The target is a type 1 fimbrial protein from Enterobacterales, and the sequence used here may be only one domain of it.

Target sequence: MQLNKTLLAAMVSLGMVSAAQASSGKIDFEGEVVDSACSVEAGDLLQSINFGALSQSSLNGGGMSAPEDINIILKNCDTTTLKNATITFGGATGHGDTFGVSGVDNVGVLLQHGGTTIKPGESVDRALIPGDNTLSFQAMAMGDADGTLKPVGTGKFSGTADFKIDYN

The site is a patch of strands and loops with a short helix at its edge. It offers hydrophobic side chains (M64, L110, M140, M142), acidic ones (E68, D69, D97, E122) and glycine-rich loops around G62 and G114, where the backbone is open to hydrogen bonding.

The binder is an antibody Fv, numbered sequentially along each chain.

Starting design: VH: EVQLQQSGAELVRPGASVKLSCTASGFTITGQFMHWVKQRPEQGLEWIGRIYPSSGYTRYAPKFQDKATITADTSSNTAYLQLSSLTSEDTAVYYCTRMGFKDPYSEHYWGQGTTLTVSS VL: DIQMTQTTSSLSASLGDRVTISCRASQDIRRYLNWYQQKPDGTVKLLIYYASNLESGVPSRFSGSGSGTDYSLTISNLEQEDIATYFCQQQYGEPVTFGGGTKLEIK

Backbone model:
């Protein structure tokens, strides 16, 4: 961070009035040029899903929250040489096929594409069309199947899934 | 070709139990939910419940909690619906289905239905 | 439980007509709404998923719309094969629930 001093140099025989205040700022330009079939919307690279307040009884015994939408838009796809995208999801493992979270016991996040579960470490393949391709996913908070011995805890939970897109 | 093939029609007596089957071809039943739906001629469609076959997780509509048991056999790619203590109210067509979600890659399939008649 | 209401239980229309079938949810279902066609022989076919997405192989004369609690199915240029009962279904919350159905007849 640069400390900027703006000097007002106006020296005449009379006393100076207070120097003008100057505001300075900077505009950062960042980006990446990659060898890929598509670009990804910047907002889609970092998304946040909030499940709100979920009742313990709604999740216990393999219960599930309403779905939360996740969309990833592959922009301006050029399918002349690369015709498919493979999206790989990573994250901690939870109970069963869910992604793991911290803060609350016996709850995980089930991630689905078209009704098919994506486990931590798994991939989805999709054929691309020229132009924009929207990849849609649904996330649900889900309790452990054994609601008696592994009841869902209370409190705030959080977790992270990362994704990588490869073209072929 | 994707297909959900359900077992044949059943005629059973009140008080008995019955087990209906739904075998998938063209996809594996693991990694998604399989659902069962009841239809009586004048009462529309009712969701019975669903199973997640990989783990056996089940959820039922409240009115079917003590009537229905949903199971799956991943080795035979088959979901099952067992109905107990049958009454005339259980006379219906029963469908199995795979329900997709949002987006053009969603996969939705319905079985042909199984007619159950409960008659003394 | 989320209640799904189709207020019109039967509907008569002529070939070539445009018909609209309404469906109301008792709460916001965030467009997780499907439309099914059931033929007289009992065959059930998905027409529309997620309120407005046309299922593969379904003719483009079928369309869906709506959000929140109010949804509709529109059939343009009605054909003889469209004689069926039409059900809406929410897939937002468990238990999954269906509308009561709208029987369409060609006069």
């Amino acid at each position: 961070m640069q400390l900027n001093k703006t000097l007002l140099a106006a020296m005449v025989s009379l006393g100076m009035v207070s120097a003008a205040q100057a505001s300075s700022g900077k505009i950062d330009f960042e980006g990446e040029v990659v060898d890929s079939a598509c670009s990804v919307e910047a907002g889609d690279l970092l998304q946040s899903i909030n499940f709100g307040a979920l009742s313990q009884s709604s999740l216990n015994g393999g219960g599930m929250s309403a779905p939360e939408d996740i969309n990833i838009i592959l922009k301006n796809c050029d399918t002349t040489t690369l015709k498919n995208a493979t999206i790989t999801f990573g994250g901690a493992t939870g109970h069963g096929d869910t992604f793991g979270v911290s803060g609350v016991d016996n709850v995980g996040v089930l991630l689905q594409h078209g009704g098919t579960t994506i486990k931590p470490g798994e991939s989805v393949d999709r054929a691309l069309i020229p132009g924009d391709n929207t990849l849609s996913f649904q996330a649900m908070a889900m309790g452990d199947a054994d609601g008696t011995l592994k009841p869902v805890g209370t409190g705030k939970f959080s977790g992270t899934a990362d994704f990588k897109i490869d073209y072929n | 070709e994707v297909q959900l093939q359900q077992s044949g029609a059943e005629l059973v007596r009140p008080g008995a139990s019955v087990k209906l089957s739904c075998t998938a071809s063209g996809f594996t039943i693991t990694g998604q939910f399989m659902h069962w739906v009841k239809q009586r001629p004048e009462q529309g469609l009712e969701w019975i419940g669903r199973i997640y076959p990989s783990s056996g997780y089940t959820r039922y509509a409240p009115k079917f909690q003590d009537k229905a048991t949903i199971t799956a056999d991943t080795s035979s790619n088959t979901a099952y619906l067992q109905l107990s203590s049958l009454t005339s109210e259980d006379t219906a067509v029963y469908y199995c289905t795979r329900m997709g979600f949002k987006d053009p890659y969603s996969e939705h399939y319905w079985g042909q239905g199984t007619t159950l008649t409960v008659s003394s | 439980d989320i209640q799904m209401t189709q207020t019109t239980s039967s509907l008569s229309a002529s070939l070539g007509d445009r018909v609209t079938i309404s469906c109301r949810a008792s709460q916001d279902i965030r467009r997780y709404l499907n439309w099914y066609q059931q033929k007289p022989d009992g065959t059930v076919k998905l027409l529309i998923y997620y309120a407005s997405n046309l299922e593969s192989g379904v003719p483009s004369r079928f369309s869906g719309s709506g959000s929140g609690t109010d949804y509709s199915l529109t059939i343009s240029n009605l054909e003889q094969e469209d004689i069926a009962t039409y059900f809406c279904q929410q897939q937002y919350g468990e238990p999954v629930t269906f509308g009561g159905g709208t029987k369409l007849e060609i006069k």

Each step edits the parent, meaning the best design so far, and is compared with it. The structures and outcomes are all computed predictions, and none has been checked in the lab.

## Step 1: heavy-chain S106D

Heavy-chain S106D, in CDR-H3, leaves computed binding about level. The serine only grazes target G114, and the aspartate sits more fully against it. Heavy-chain F33 also picks up target Q112, and heavy-chain R59 bonds to the backbone of target N60. The new charge finds no salt-bridge partner, which may be why the extra contact counts for little. The parent stays.

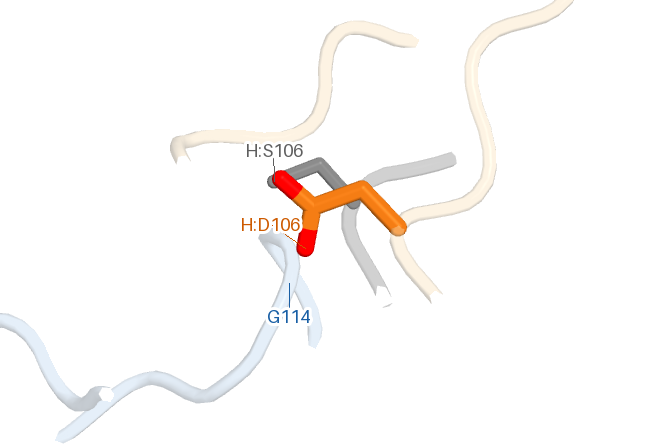
Heavy-chain S106D beside target G114, with the old side chain in gray, the new one in orange and target residues in blue. Only one of the repeated predictions is pictured each time, with dashes for its possible hydrogen bonds; the description keeps to bonds found in a majority of the models.

## Step 2: heavy-chain R50A and Y57R

Together, heavy-chain R50A and Y57R are predicted to destabilize the complex severely. In the parent, these CDR-H2 residues meet at target G62. R50 hydrogen bonds to its backbone, while Y57 lies against target G62, H95, M142 and A145 and bonds to H95. The edited antibody cannot be placed reliably, so there are no new contacts to read. Either edit could be responsible, and both are dropped.

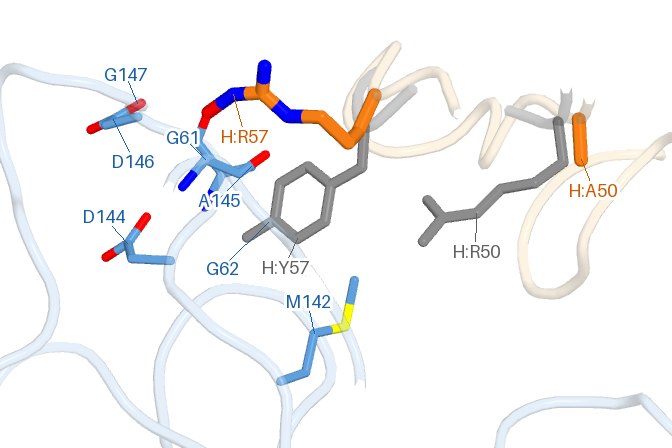
Heavy-chain R50A and Y57R, with target G61, G62, M142 and D144 to G147.

## Step 3: heavy-chain R50T

Heavy-chain R50T alone scores far below the parent, again without a trustworthy binding mode. Arginine is long enough to donate a hydrogen bond to the backbone of target G62, and threonine probably cannot span that gap. Replacing R50 is therefore enough to cause a collapse like the previous one, whatever Y57R did. The arginine stays.

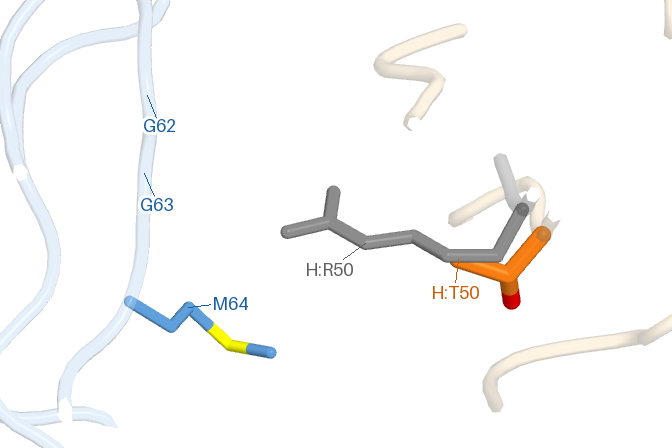
Heavy-chain R50T near target G62, G63 and M64.

## Step 4: heavy-chain F101L

With heavy-chain F101L, predicted binding hardly moves. The CDR-H3 phenylalanine rests on target P67 and Q138, whereas leucine keeps only Q138. The bond from heavy-chain R59 to the target N60 backbone appears again. A smaller hydrophobic side chain seems adequate here, but it brings no advantage and is not carried forward.

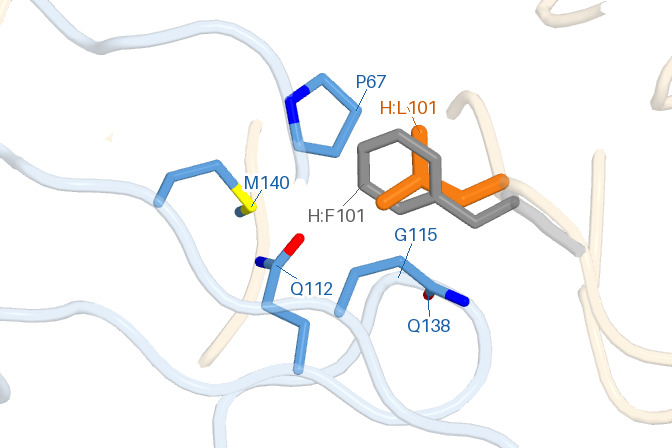
Heavy-chain F101L among target P67, Q112, G115, Q138 and M140.

## Step 5: heavy-chain G31R

Heavy-chain G31R is predicted to stabilize the complex. The CDR-H1 glycine holds target T117 through backbone hydrogen bonding. Arginine preserves that, adds salt bridges to target D97 and E122, and lies along target T117 and K119. Elsewhere, heavy-chain S54 bonds to target D97, and the F33 and R59 contacts from step 1 return.

The likely benefit is a long, positive side chain reaching acidic groups that glycine leaves unused, apparently outweighing the like charge of target K119 nearby. This design becomes the parent.

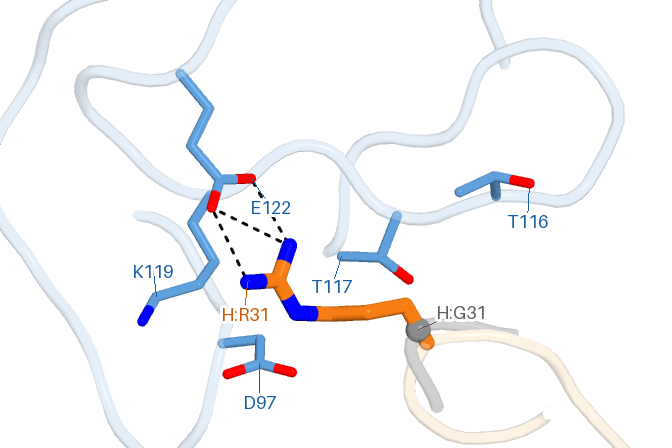
Heavy-chain G31R with target D97, T116, T117, K119 and E122.

## Step 6: light-chain Y92L

Light-chain Y92L, in CDR-L3, scores about even with the parent. Tyrosine covers target A66 and P67, while leucine reaches only A66. Heavy-chain R31 also loses its salt bridge to target D97. Neither that bridge nor the ring's contact with the proline appears essential. The tyrosine is retained.

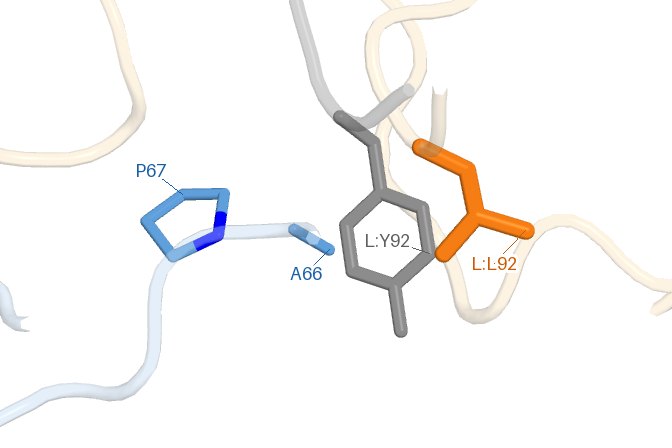
Light-chain Y92L beside target A66 and P67.

## Step 7: heavy-chain R31T and R50Y

Computed binding goes down sharply with heavy-chain R31T and R50Y. The edits remove the arginine that pairs with target D97 and E122 and the one that bonds to the target G62 backbone, and no dependable complex emerges. Their effects cannot be separated, but every design lacking R50 has fared this way, whether its replacement is small or bulky. Both arginines stay.

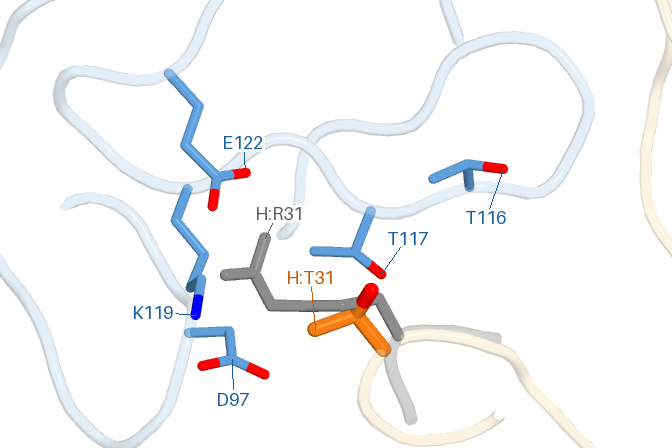
Heavy-chain R31T, one of the paired edits, with target D97, T116, T117, K119 and E122.

## Step 8: light-chain Y32F

Light-chain Y32F scores below the parent. The CDR-L1 tyrosine leans on target P67 and hydrogen bonds to target D69. Phenylalanine keeps the proline contact but cannot make the bond. Since the side chains differ only by a hydroxyl, this is good evidence that the polar tip contributes. The edit is discarded.

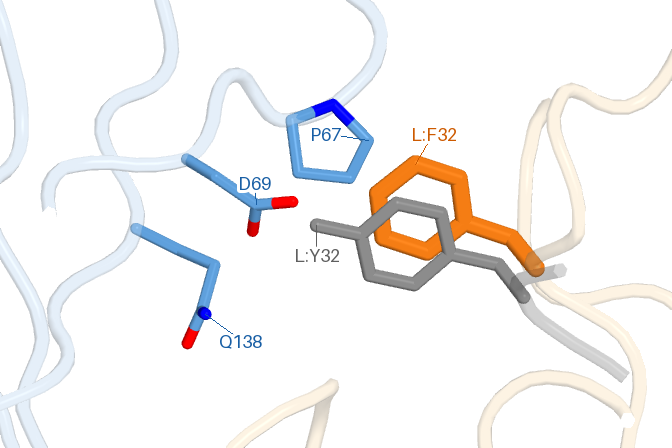
Light-chain Y32F with target P67, D69 and Q138.

## Step 9: heavy-chain S55Q and H108F

Computed binding goes up with heavy-chain S55Q and H108F. In CDR-H2, S55 merely brushes target G96 and D97, and the longer glutamine settles against G96. Position 108, in CDR-H3, has no consistent target contact as either histidine or phenylalanine. Heavy-chain Y57 meanwhile gives up a contact with target D144.

A closer fit at G96 is plausible, but so is an indirect effect of F108 on the antibody's shape, so neither edit can take the credit alone. Both enter the parent.

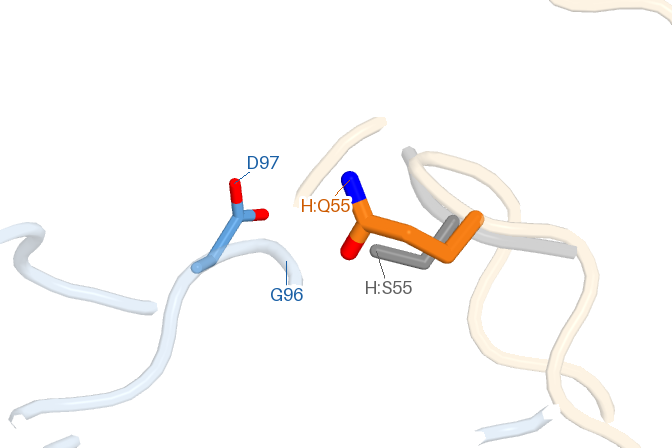
Heavy-chain S55Q, one of the paired edits, beside target G96 and D97.

## Step 10: heavy-chain D103I and light-chain Y32I

The combination of heavy-chain D103I and light-chain Y32I is predicted to destabilize the complex. The CDR-H3 aspartate sits against target S136, while isoleucine only skims target T134 and S136. Light-chain I32 still meets target P67 but has no hydrogen bond to D69, and heavy-chain F101 loses target Q138.

The missing hydroxyl echoes step 8 and could explain the decline, so the cost of D103I itself is unknown. Neither edit is kept.

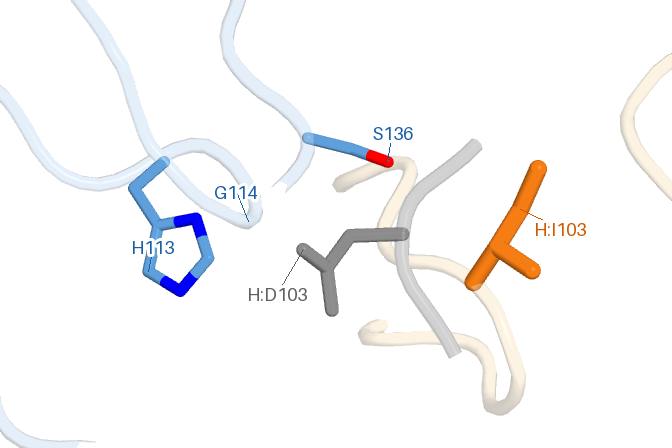
Heavy-chain D103I, one of the paired edits, near target H113, G114 and S136.

## Step 11: heavy-chain Y52W and K102R

Heavy-chain Y52W with K102R lowers computed binding. Y52, in CDR-H2, both touches and hydrogen bonds to target D97 and T117. Tryptophan spreads over target T98, L110, T117 and M142 but makes neither bond. In CDR-H3, arginine keeps the lysine's salt bridge to target D69, though it fits less closely.

Heavy-chain Y57 regains target D144, but heavy-chain R31, F33 and F101 lose packing against target T117, Q112 and M140, respectively. Trading polar bonds for bulk is a reasonable suspect, although K102R may share the blame. The parent is unchanged.

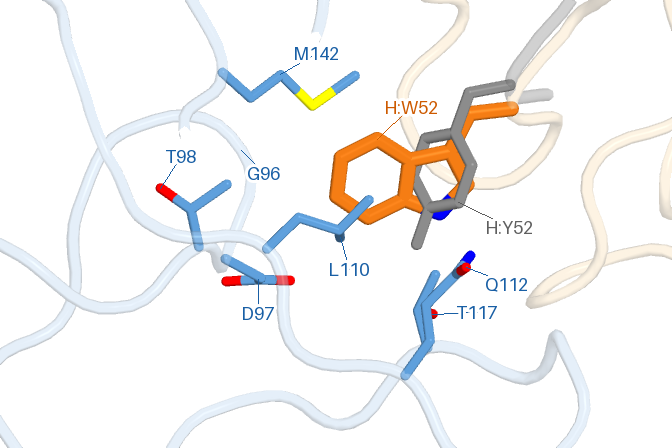
Heavy-chain Y52W, one of the paired edits, with target G96, D97, T98, L110, Q112, T117 and M142.

## Step 12: heavy-chain Y105Q

Heavy-chain Y105Q makes little difference to predicted binding. The CDR-H3 tyrosine lies against target R126, whereas glutamine has only glancing contact with target H113 and R126. Heavy-chain K102 gains a contact with target S136. Either the ring contributes little or this adjustment makes up for it. The tyrosine stays.

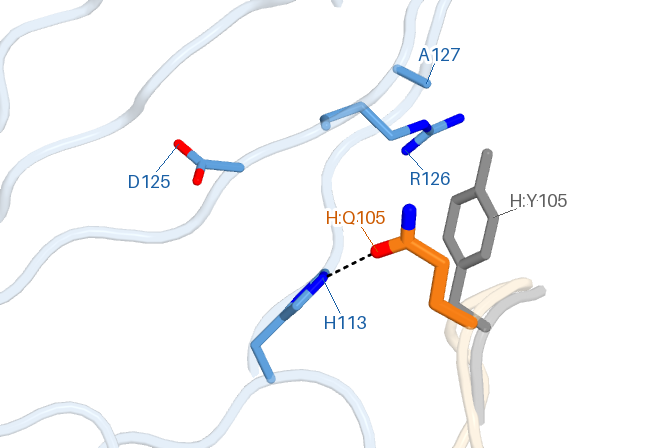
Heavy-chain Y105Q near target H113, D125, R126 and A127.

## Step 13: heavy-chain Q32R

Heavy-chain Q32R scores on a par with the parent. The CDR-H1 glutamine already touches and hydrogen bonds to target T116. Arginine does the same, adding contact with target G115 and a bond to the G114 backbone. Heavy-chain Y57 picks up target D144 and light-chain Y92 picks up P67, while heavy-chain F101 loses M140.

Unlike R31, this arginine forms no salt bridge, which may limit its value. It is not adopted.

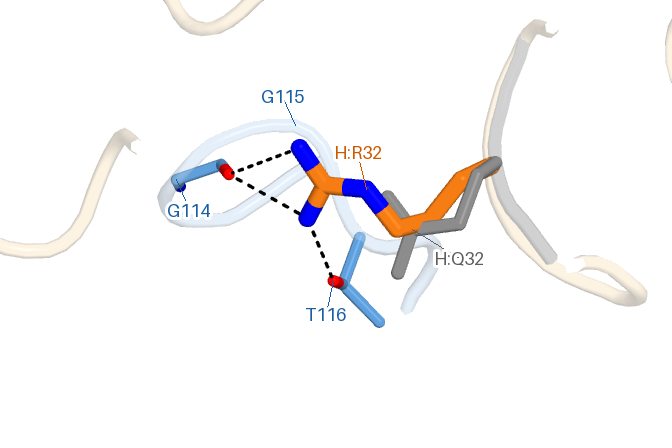
Heavy-chain Q32R along target G114, G115 and T116.

## Step 14: heavy-chain Y57S

Heavy-chain Y57S raises computed binding. The tyrosine contacts target G62, H95, M142 and A145 and hydrogen bonds to H95. Serine retains only A145, and heavy-chain Q55 takes over the bond to H95.

The lost contacts do not explain an improvement. Perhaps the smaller residue lets CDR-H2 settle more comfortably and frees H95 for the glutamine. The edit is kept.

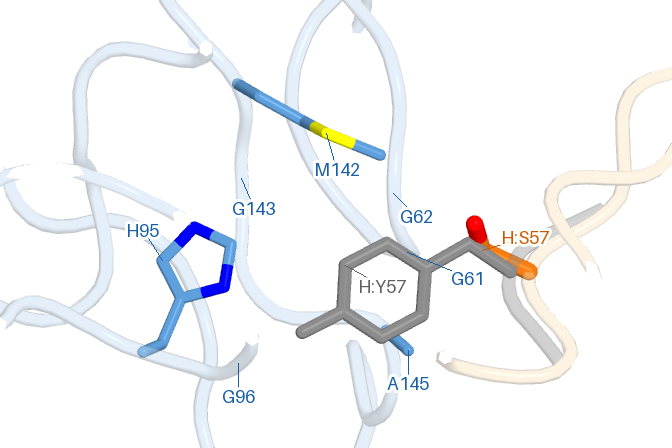
Heavy-chain Y57S with target G61, G62, H95, G96, M142, G143 and A145.

## What the predictions favor

The best design carries heavy-chain G31R, S55Q, Y57S and H108F. It scores far above the starting design, and its interface is modelled with confidence.

Final design: VH: EVQLQQSGAELVRPGASVKLSCTASGFTITRQFMHWVKQRPEQGLEWIGRIYPSQGSTRYAPKFQDKATITADTSSNTAYLQLSSLTSEDTAVYYCTRMGFKDPYSEFYWGQGTTLTVSS VL: DIQMTQTTSSLSASLGDRVTISCRASQDIRRYLNWYQQKPDGTVKLLIYYASNLESGVPSRFSGSGSGTDYSLTISNLEQEDIATYFCQQQYGEPVTFGGGTKLEIK

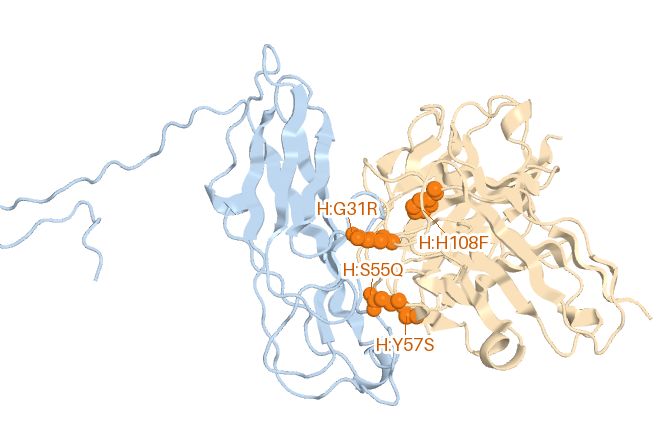
The whole final complex, with the target in pale blue, the binder in pale orange and side chains that differ from the start as orange spheres.

The predictions most strongly favor keeping heavy-chain R50, whose long side chain bonds to the target G62 backbone. They also favor arginine at heavy-chain 31, which holds target T117 and retains the salt bridge to E122 in the final model. Around target H95 to D97, the preferred arrangement is polar, with heavy-chain Y52, S54 and Q55 supplying hydrogen bonds beside a small residue at 57. Light-chain 32 does best as tyrosine, although its hydrogen bond ends up on the target P67 backbone instead of D69.

Heavy-chain F33 and F101 cover the hydrophobic patch around target M64, L110 and M140, heavy-chain R59 bonds to the backbone of target S58 and N60, and light-chain R30 pairs with target E68. Of these, only F101 is varied, and leucine serves about as well. Heavy-chain 32, 105 and 106 and light-chain 92 also tolerate the replacements tried.

The predictions argue against replacing heavy-chain R50, removing the hydroxyl from light-chain Y32 and, less certainly, exchanging the hydrogen bonds of heavy-chain Y52 for a larger ring. On this target, they favor well-placed polar and charged groups over simply adding contact area.